Client: The target is a HEPN domain protein from the unclassified Parcubacteria group: MNPYQKQVDFFILEAKRHFKTAVSLYKGKHYDWSLFVGHLTLEKLLKAAVIVATNKPAPYIHNLQELAKRARLELSVQQIADLGEITTFNLAVRYEAEQYAFYKKCAAAYAKKWLRKIEKFKLWLEKNLSNP

The starting binder is a nanobody, numbered sequentially along its chain: EVQLVESGGGLVQPGGSLRLSCTTSTSIFNIFLLGWYRQAPGKQRELVASIGGVGGISYADSMKGRFTISRDNARNTVFLEMNNLTTEDTAVYYCNALTVDSGWNLYHYWGQGTQVTVSS

This is the structural model for those sequences.
Amino acid sequence: MNPYQKQVDFFILEAKRHFKTAVSLYKGKHYDWSLFVGHLTLEKLLKAAVIVATNKPAPYIHNLQELAKRARLELSVQQIADLGEITTFNLAVRYEAEQYAFYKKCAAAYAKKWLRKIEKFKLWLEKNLSNP
Amino acid sequence: EVQLVESGGGLVQPGGSLRLSCTTSTSIFNIFLLGWYRQAPGKQRELVASIGGVGGISYADSMKGRFTISRDNARNTVFLEMNNLTTEDTAVYYCNALTVDSGWNLYHYWGQGTQVTVSS
């Protein structure tokens, strides 16, 4: 049994809650925040995957590609590239200039595309965590 | 912890108006999304209007043109002006805040709600 299983379970639950919030924010036309919260969905699942892979507490890391590497996940070239783009969604909480630029970038179509990609990743990670 | 206090609900006749207020215990610059939700008896809680930190006001389609969300940053207050009310607007109205801490933890805060009753 993993000594940090309670933290794994907590991250999986948080990820589910975050994704519902991201969808609600999208419906509310808050596209920048929808993508930020969507990316937190993947951060929580990847941290859970790192705990499962290492039997150690979750690392204090926000980069999704680095988390996936530490979780020893086998990702396609496209999945790696997608995690790189999704990591940039943290710009919503950066300095005002970067925050405003990200806000302007997040049109409805951009946000819809990336929210769908986040959902596909979420489902893939949840399946891997259920059937390690 | 963020505390939210709603006021301004009450009984009003159809066609009437009400102004709801929600005062926050922290600066609204520290809250990335403030919103009003409502829950009618037997229904799920639904978004009415929301206002973001750097941009964007959003309204549910059914409230479009009748309701106005605004904020007074100096007084840490968000408002909902409701006009041309109908019996279908009868609900408990809740203030909601979404915050993110320095560790990127997301928090939802809810007020206790204020009752709006539209009845002749």
């Amino acid at each position: 049994m993993n000594p940090y299983q309670k933290q794994v379970d907590f991250f999986i639950l948080e990820a589910k809650r975050h994704f519902k919030t991201a969808v609600s924010l999208y419906k509310g036309k808050h596209y920048d925040w929808s993508l930020f919260v969507g990316h937190l969905t993947l951060e929580k699942l990847l941290k859970a995957a790192v705990i499962v892979a290492t039997n150690k507490p979750a690392p204090y890391i926000h980069n999704l590609q680095e988390l996936a590497k530490r979780a020893r996940l086998e990702l396609s070239v496209q999945q790696i590239a997608d995690l790189g783009e999704i990591t940039t969604f943290n710009l919503a909480v950066r300095y005002e200039a970067e925050q405003y630029a990200f806000y302007k970038k997040c049109a409805a179509a951009y946000a819809k595309k990336w929210l769908r990609k986040i959902e596909k990743f979420k489902l893939w990670l949840e399946k891997n965590l259920s059937n390690p | 912890e963020v505390q939210l206090v709603e006021s301004g609900g009450g009984l009003v006749q159809p066609g009437g108006s009400l102004r709801l207020s929600c005062t926050t215990s922290t600066s609204i610059f520290n809250i990335f999304l403030l919103g009003w939700y409502r829950q009618a008896p037997g229904k799920q809680r639904e978004l009415v209007a929301s206002i973001g930190g750097v941009g964007g006001i959003s309204y549910a389609d059914s409230m479009k043109g009748r309701f106005t969300i605004s904020r007074d940053n100096a007084r840490n207050t968000v408002f909902l002006e409701m006009n041309n009310l109908t019996t279908e607007d009868t609900a408990v109205y809740y203030c909601n805040a979404l915050t993110v801490d320095s560790g990127w933890n997301l928090y939802h805060y809810w007020g206790q709600g204020t009752q709006v009753t539209v009845s002749s």

Where does it sit?

Consultant: On a mostly helical face, with the target's H30 in a loop, W33 nearby, and a largely nonpolar patch around F36 and L40. All structures and binding outcomes here are computed, not measured.

Client: What about F32→L in CDR1, V54→S in CDR2 and W104→S in CDR3? F32 touches target W33, V54 meets Q99, and W104 lies against F36, H39, L40, H62, N90 and V93.

Consultant: Predicted binding is essentially unchanged, so the start remains the baseline. L32 adds target F36, S54 hydrogen-bonds to D32, and S104 trades its packing for hydrogen bonds to H18 and E43. Gains and losses may cancel.

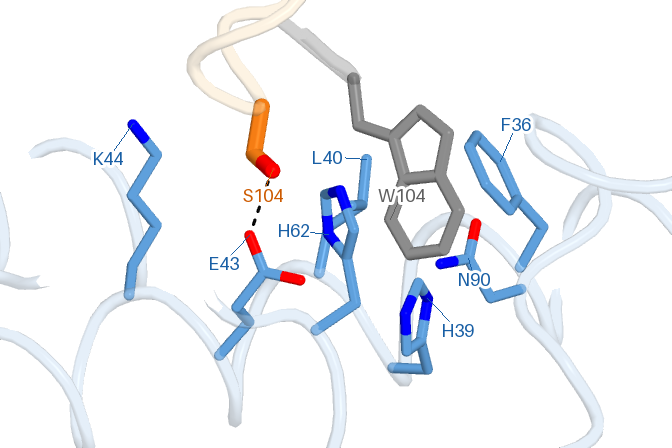
W104→S near target F36, L40 and E43, with the old side chain gray, the new orange and target residues blue. Here and below, any dashes link polar atoms that lie close in one sampled model; a bond that most other predictions lack is treated as absent in the text.

Client: And F32→I with G53→S? F32 rests on target W33, while G53 in CDR2 has no stable contact.

Consultant: The pair is predicted to boost binding and becomes the baseline. I32 still meets target W33 and adds a backbone hydrogen bond to it, while S53 bonds to Q99. Either could be responsible.

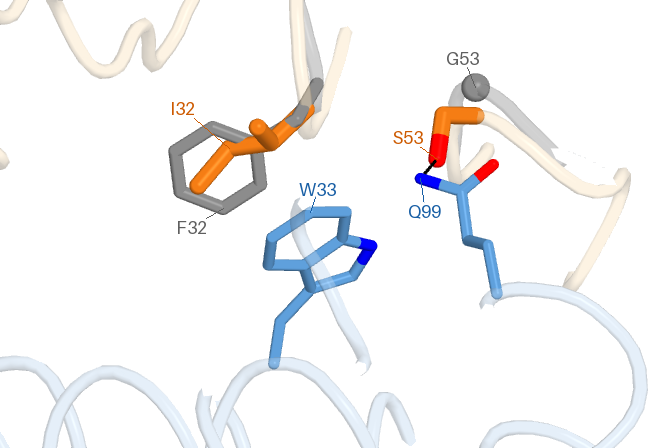
F32→I and G53→S beside target W33 and Q99.

Client: What about V54→S alone? The valine now lies against target Q99 and Y103.

Consultant: This mutant is expected to be a stronger binder and is carried forward. S54 keeps target Y103 and hydrogen-bonds to D32, while neighboring S53 gains a bond to W33. A hydroxyl probably suits the aspartate better than valine's methyl groups do.

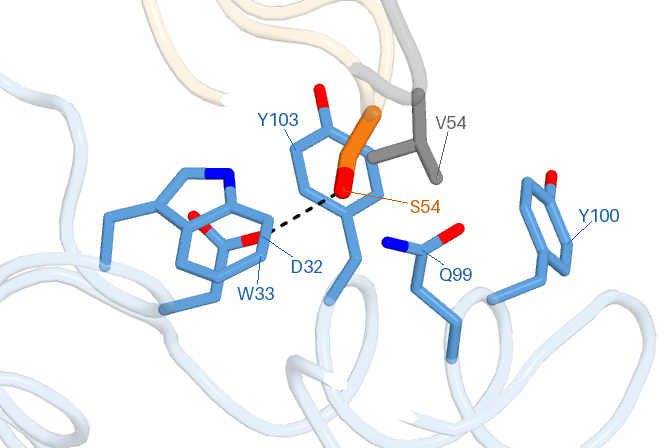
V54→S among target D32, W33, Q99 and Y103.

Client: S50 in CDR2 hydrogen-bonds to target H30. How does S50→M fare?

Consultant: It is predicted to diminish binding, so the baseline stands. Methionine only grazes H30, and S53 loses its bond to target W33. S58 picks up a bond to H30, apparently without compensating.

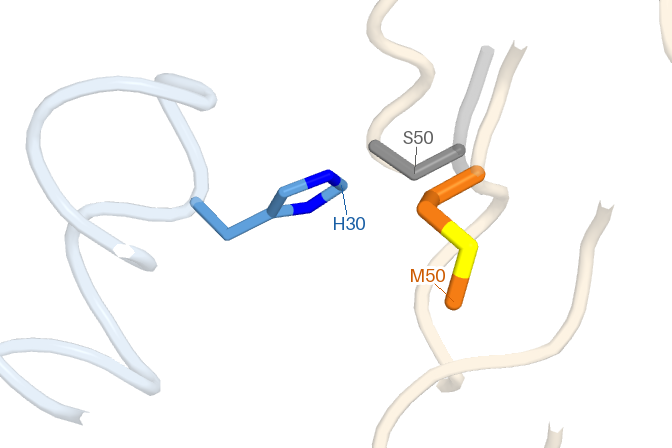
S50→M beside target H30.

Client: And S50→N at that H30 contact, with G55→S, where the glycine brushes target Y103?

Consultant: A weaker binder is expected, and neither is kept. N50 still bonds to H30, and S55 has no lasting contact, so the contacts explain little. Position 50 may prefer a small residue, or the loop may need glycine's flexibility.

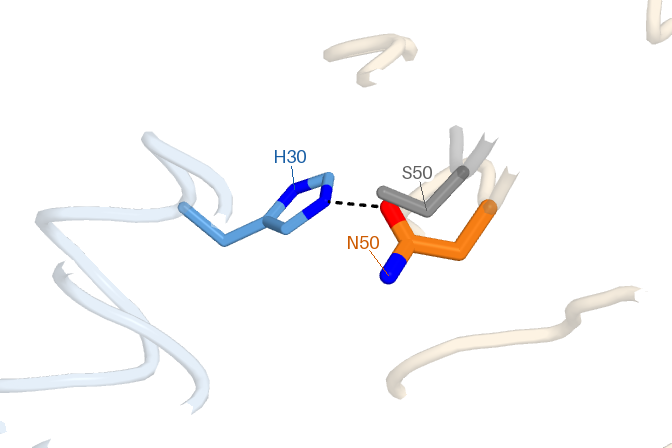
S50→N beside target H30.

Client: Consider G52→L, N105→D and L106→R. G52 skims target H30. In CDR3, N105 grazes K44, and L106 nestles against H18, V37 and L40.

Consultant: Together they are predicted to diminish binding sharply and are dropped. No reliable bound arrangement emerges. A charge against nonpolar V37 and L40 could be costly, as could bulk at 52, but the effects cannot be separated.

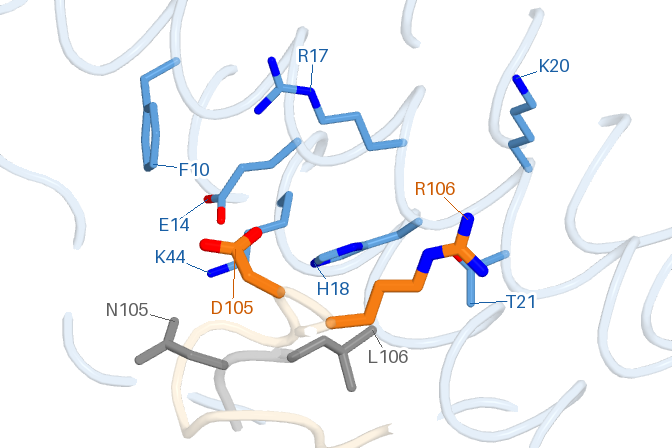
L106→R and N105→D overlaid on the baseline's pose, near target R17, H18, T21 and K44.

Client: What of G52→S, G56→S and W104→F? Both CDR2 glycines lightly touch target H30, G56 also skims Y103, and W104 covers the F36 and L40 patch.

Consultant: The result is expected to be a stronger binder and takes over as the baseline. S52 rests against target H30, S56 hydrogen-bonds to it, and S54 gains a bond to W33. F104 keeps tryptophan's partners and adds R94. Small polar groups around the histidine and a compact ring in the patch both plausibly help.

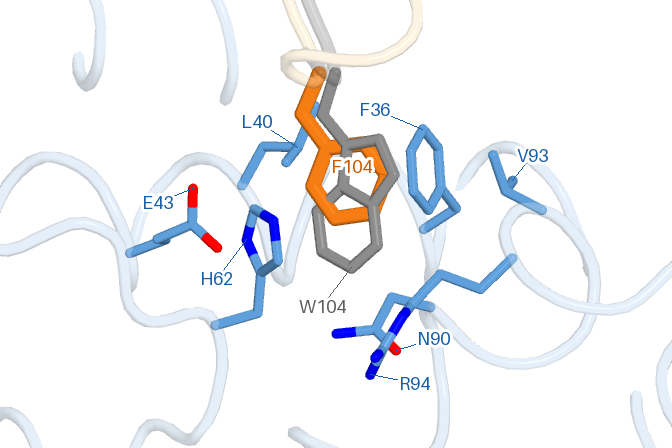
W104→F among target F36, L40, H62, V93 and R94.

Client: Take S53→G with S54→F. Both serines bond to target W33, and S54 also bonds to D32 and touches Y103.

Consultant: Predicted binding is greatly diminished, so both serines stay. G53 merely brushes target W33, F54 lies against Q99, and F104 loses H39 and R94. Removing the hydroxyls probably loosens the anchoring of CDR2.

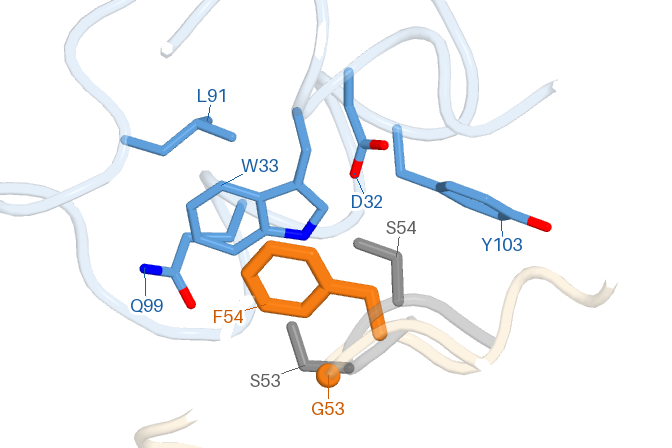
S53→G and S54→F near target D32, W33, Q99 and Y103.

Client: How about I57→T in CDR2 and H108→L in CDR3? I57 grazes target G28 and H30, and H108 grazes T21.

Consultant: Binding is expected to be about the same, and the baseline stands. T57 keeps those light contacts, while L108 has no stable partner. Both positions seem peripheral.

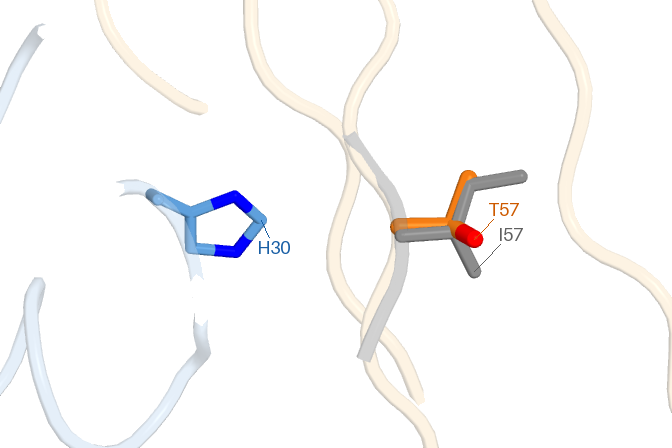
I57→T near target H30.

Client: The binder's L33, in CDR1, leans on target H30. What does L33→N do?

Consultant: A much weaker binder is expected, so leucine stays. N33 still touches H30, but the nanobody sits differently. Leucine's nonpolar surface may hold the histidine where the CDR2 serines can reach it.

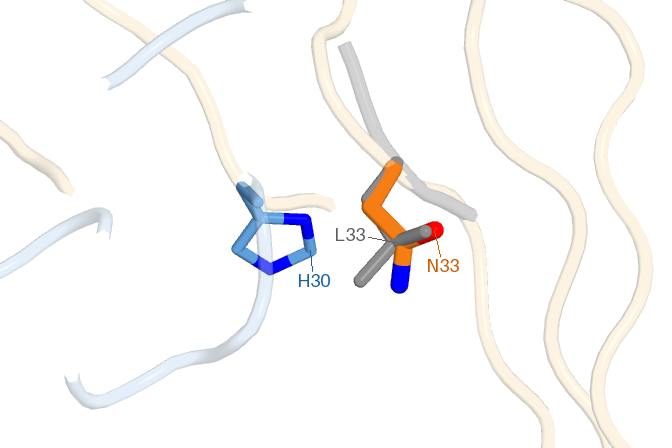
L33→N beside target H30, with the baseline overlaid on the mutant's pose.

Client: And F29→S with I57→T? F29 in CDR1 has no steady partner, and I57 skims target G28 and H30.

Consultant: The prediction hardly moves, nor does the baseline. S29 stays clear of the target and T57 touches as lightly as isoleucine, suggesting that little depends on either.

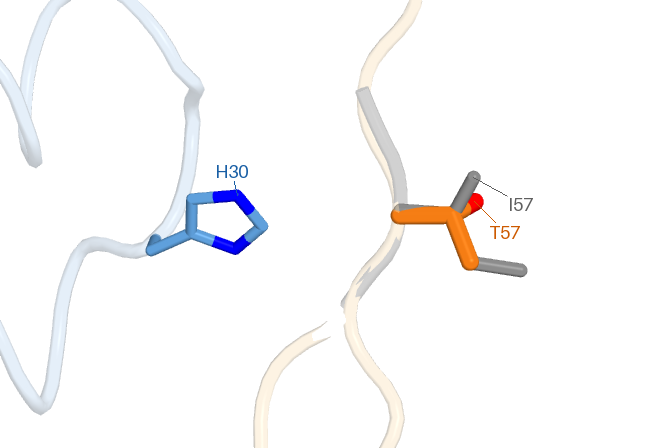
I57→T alongside target H30.

Client: What about S53→V and L106→W? S53 bonds to target W33, and L106 contacts H18, V37 and L40.

Consultant: These substitutions are predicted to diminish binding severely and are discarded. The complex has no dependable placement. Valine lacks the hydroxyl, and tryptophan may be too large for leucine's space. Either might suffice.

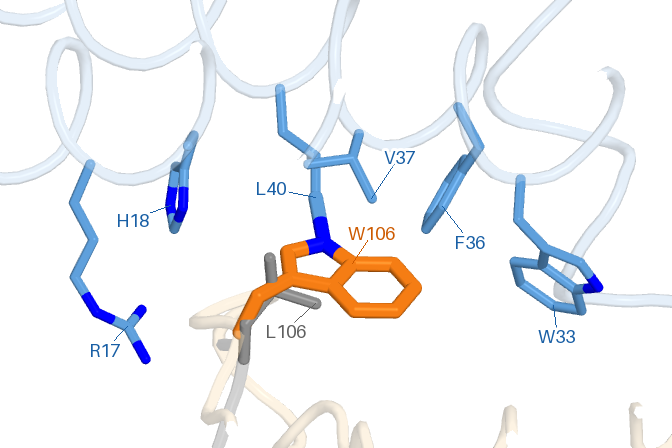
L106→W among target H18, W33, V37 and L40.

Client: Suppose S58→L, S102→D and L106→A. S58 in CDR2 lies against target G28, S102 in CDR3 has no stable contact, and L106 meets H18, V37 and L40.

Consultant: This mutant is expected to be a far weaker binder and is set aside, again without a trustworthy placement. Alanine could leave a nonpolar gap. Every such collapse involves L106, which points to a need for leucine's size and character, though it never changes alone.

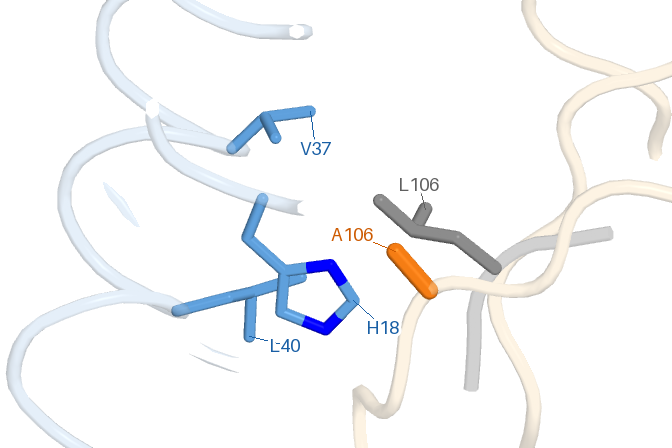
L106→A beside target H18, V37 and L40.

Client: And F29→V with S54→G? F29 is off the interface, while S54 bonds to target D32 and W33 and touches Y103.

Consultant: They are predicted to diminish binding, leaving the baseline in place. V29 makes no steady contact, and G54 only brushes target W33 and Y103. The lost hydrogen bonds are the likelier cause, since position 29 tolerates serine.

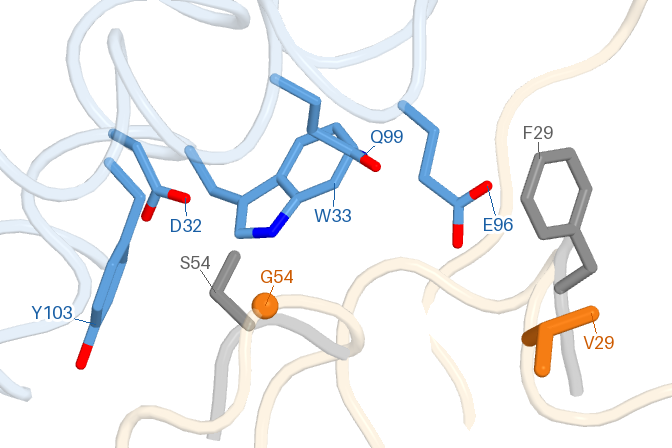
S54→G and F29→V, with target D32, W33 and Y103.

Client: In CDR3, L98 rests on target L25 and V100 on F36. What follows from L98→T and V100→M?

Consultant: Expect a much weaker binder, so neither is adopted. T98 loses target L25. M100 reaches W33 as well as F36, but S54 loses its bond to W33, F104 loses H39, and L106 loses L40. Shortening one nonpolar side chain while lengthening another may unseat the loop.

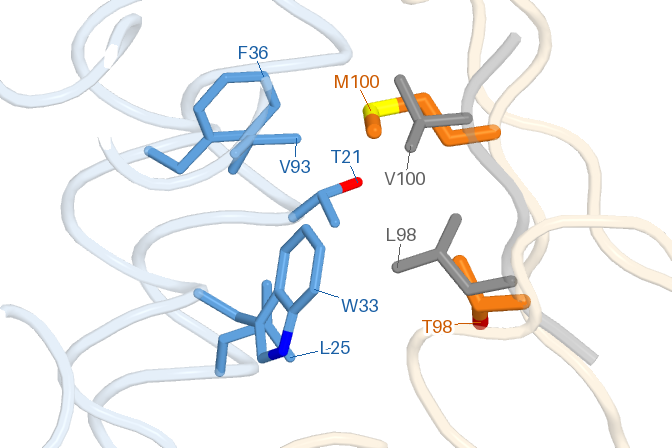
L98→T and V100→M near target L25, W33 and F36.

Client: How do F29→S, L34→T and I57→T fare together? F29 and L34 in CDR1 lack steady contacts, and I57 grazes target G28 and H30.

Consultant: Predicted binding is comparable, and the baseline is retained. S29 and T34 stay off the target, and T57 remains marginal, which probably explains the tolerance.

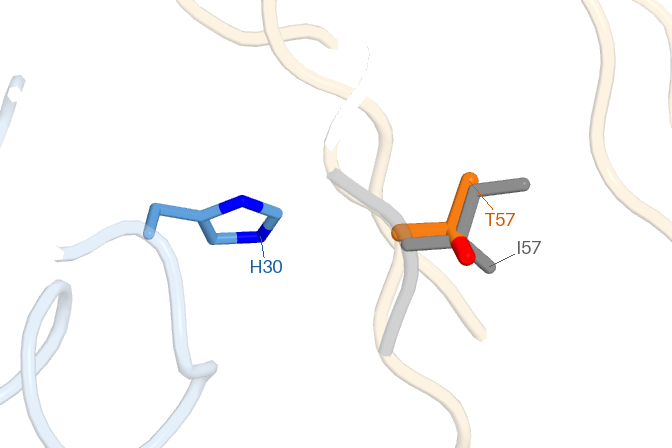
I57→T next to target H30.

Client: Which design comes out best?

Consultant: The one carrying F32→I, G52→S, G53→S, V54→S, G56→S and W104→F. It is expected to be a far stronger binder than the start, with a confidently modelled interface: EVQLVESGGGLVQPGGSLRLSCTTSTSIFNIILLGWYRQAPGKQRELVASISSSGSISYADSMKGRFTISRDNARNTVFLEMNNLTTEDTAVYYCNALTVDSGFNLYHYWGQGTQVTVSS

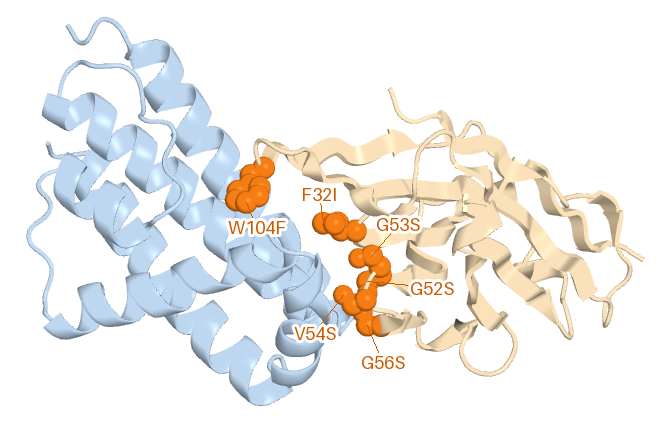
The whole final complex, with the target pale blue, the binder pale orange and side chains differing from the start as orange spheres.

Client: So what does this target want?

Consultant: The predictions favor small hydroxyl side chains in CDR2: S50, S52 and S56 around target H30, and S53 and S54 at W33 and D32. The clearest evidence is for S50 and S54, each tested alone.

Elsewhere they favor well-fitted nonpolar residues: L33 on target H30, I32 on W33, L98 on L25, V100 on F36, aromatic F104 across the F36 and L40 patch, and L106 against H18, V37 and L40. Apart from L33, these preferences come from combined substitutions.

They argue against enlarging S50, removing the hydroxyls at 53 and 54, putting asparagine at 33, and probably altering the size or charge of L106. Binder positions 29, 34, 57 and 108 appear tolerant of the substitutions tried.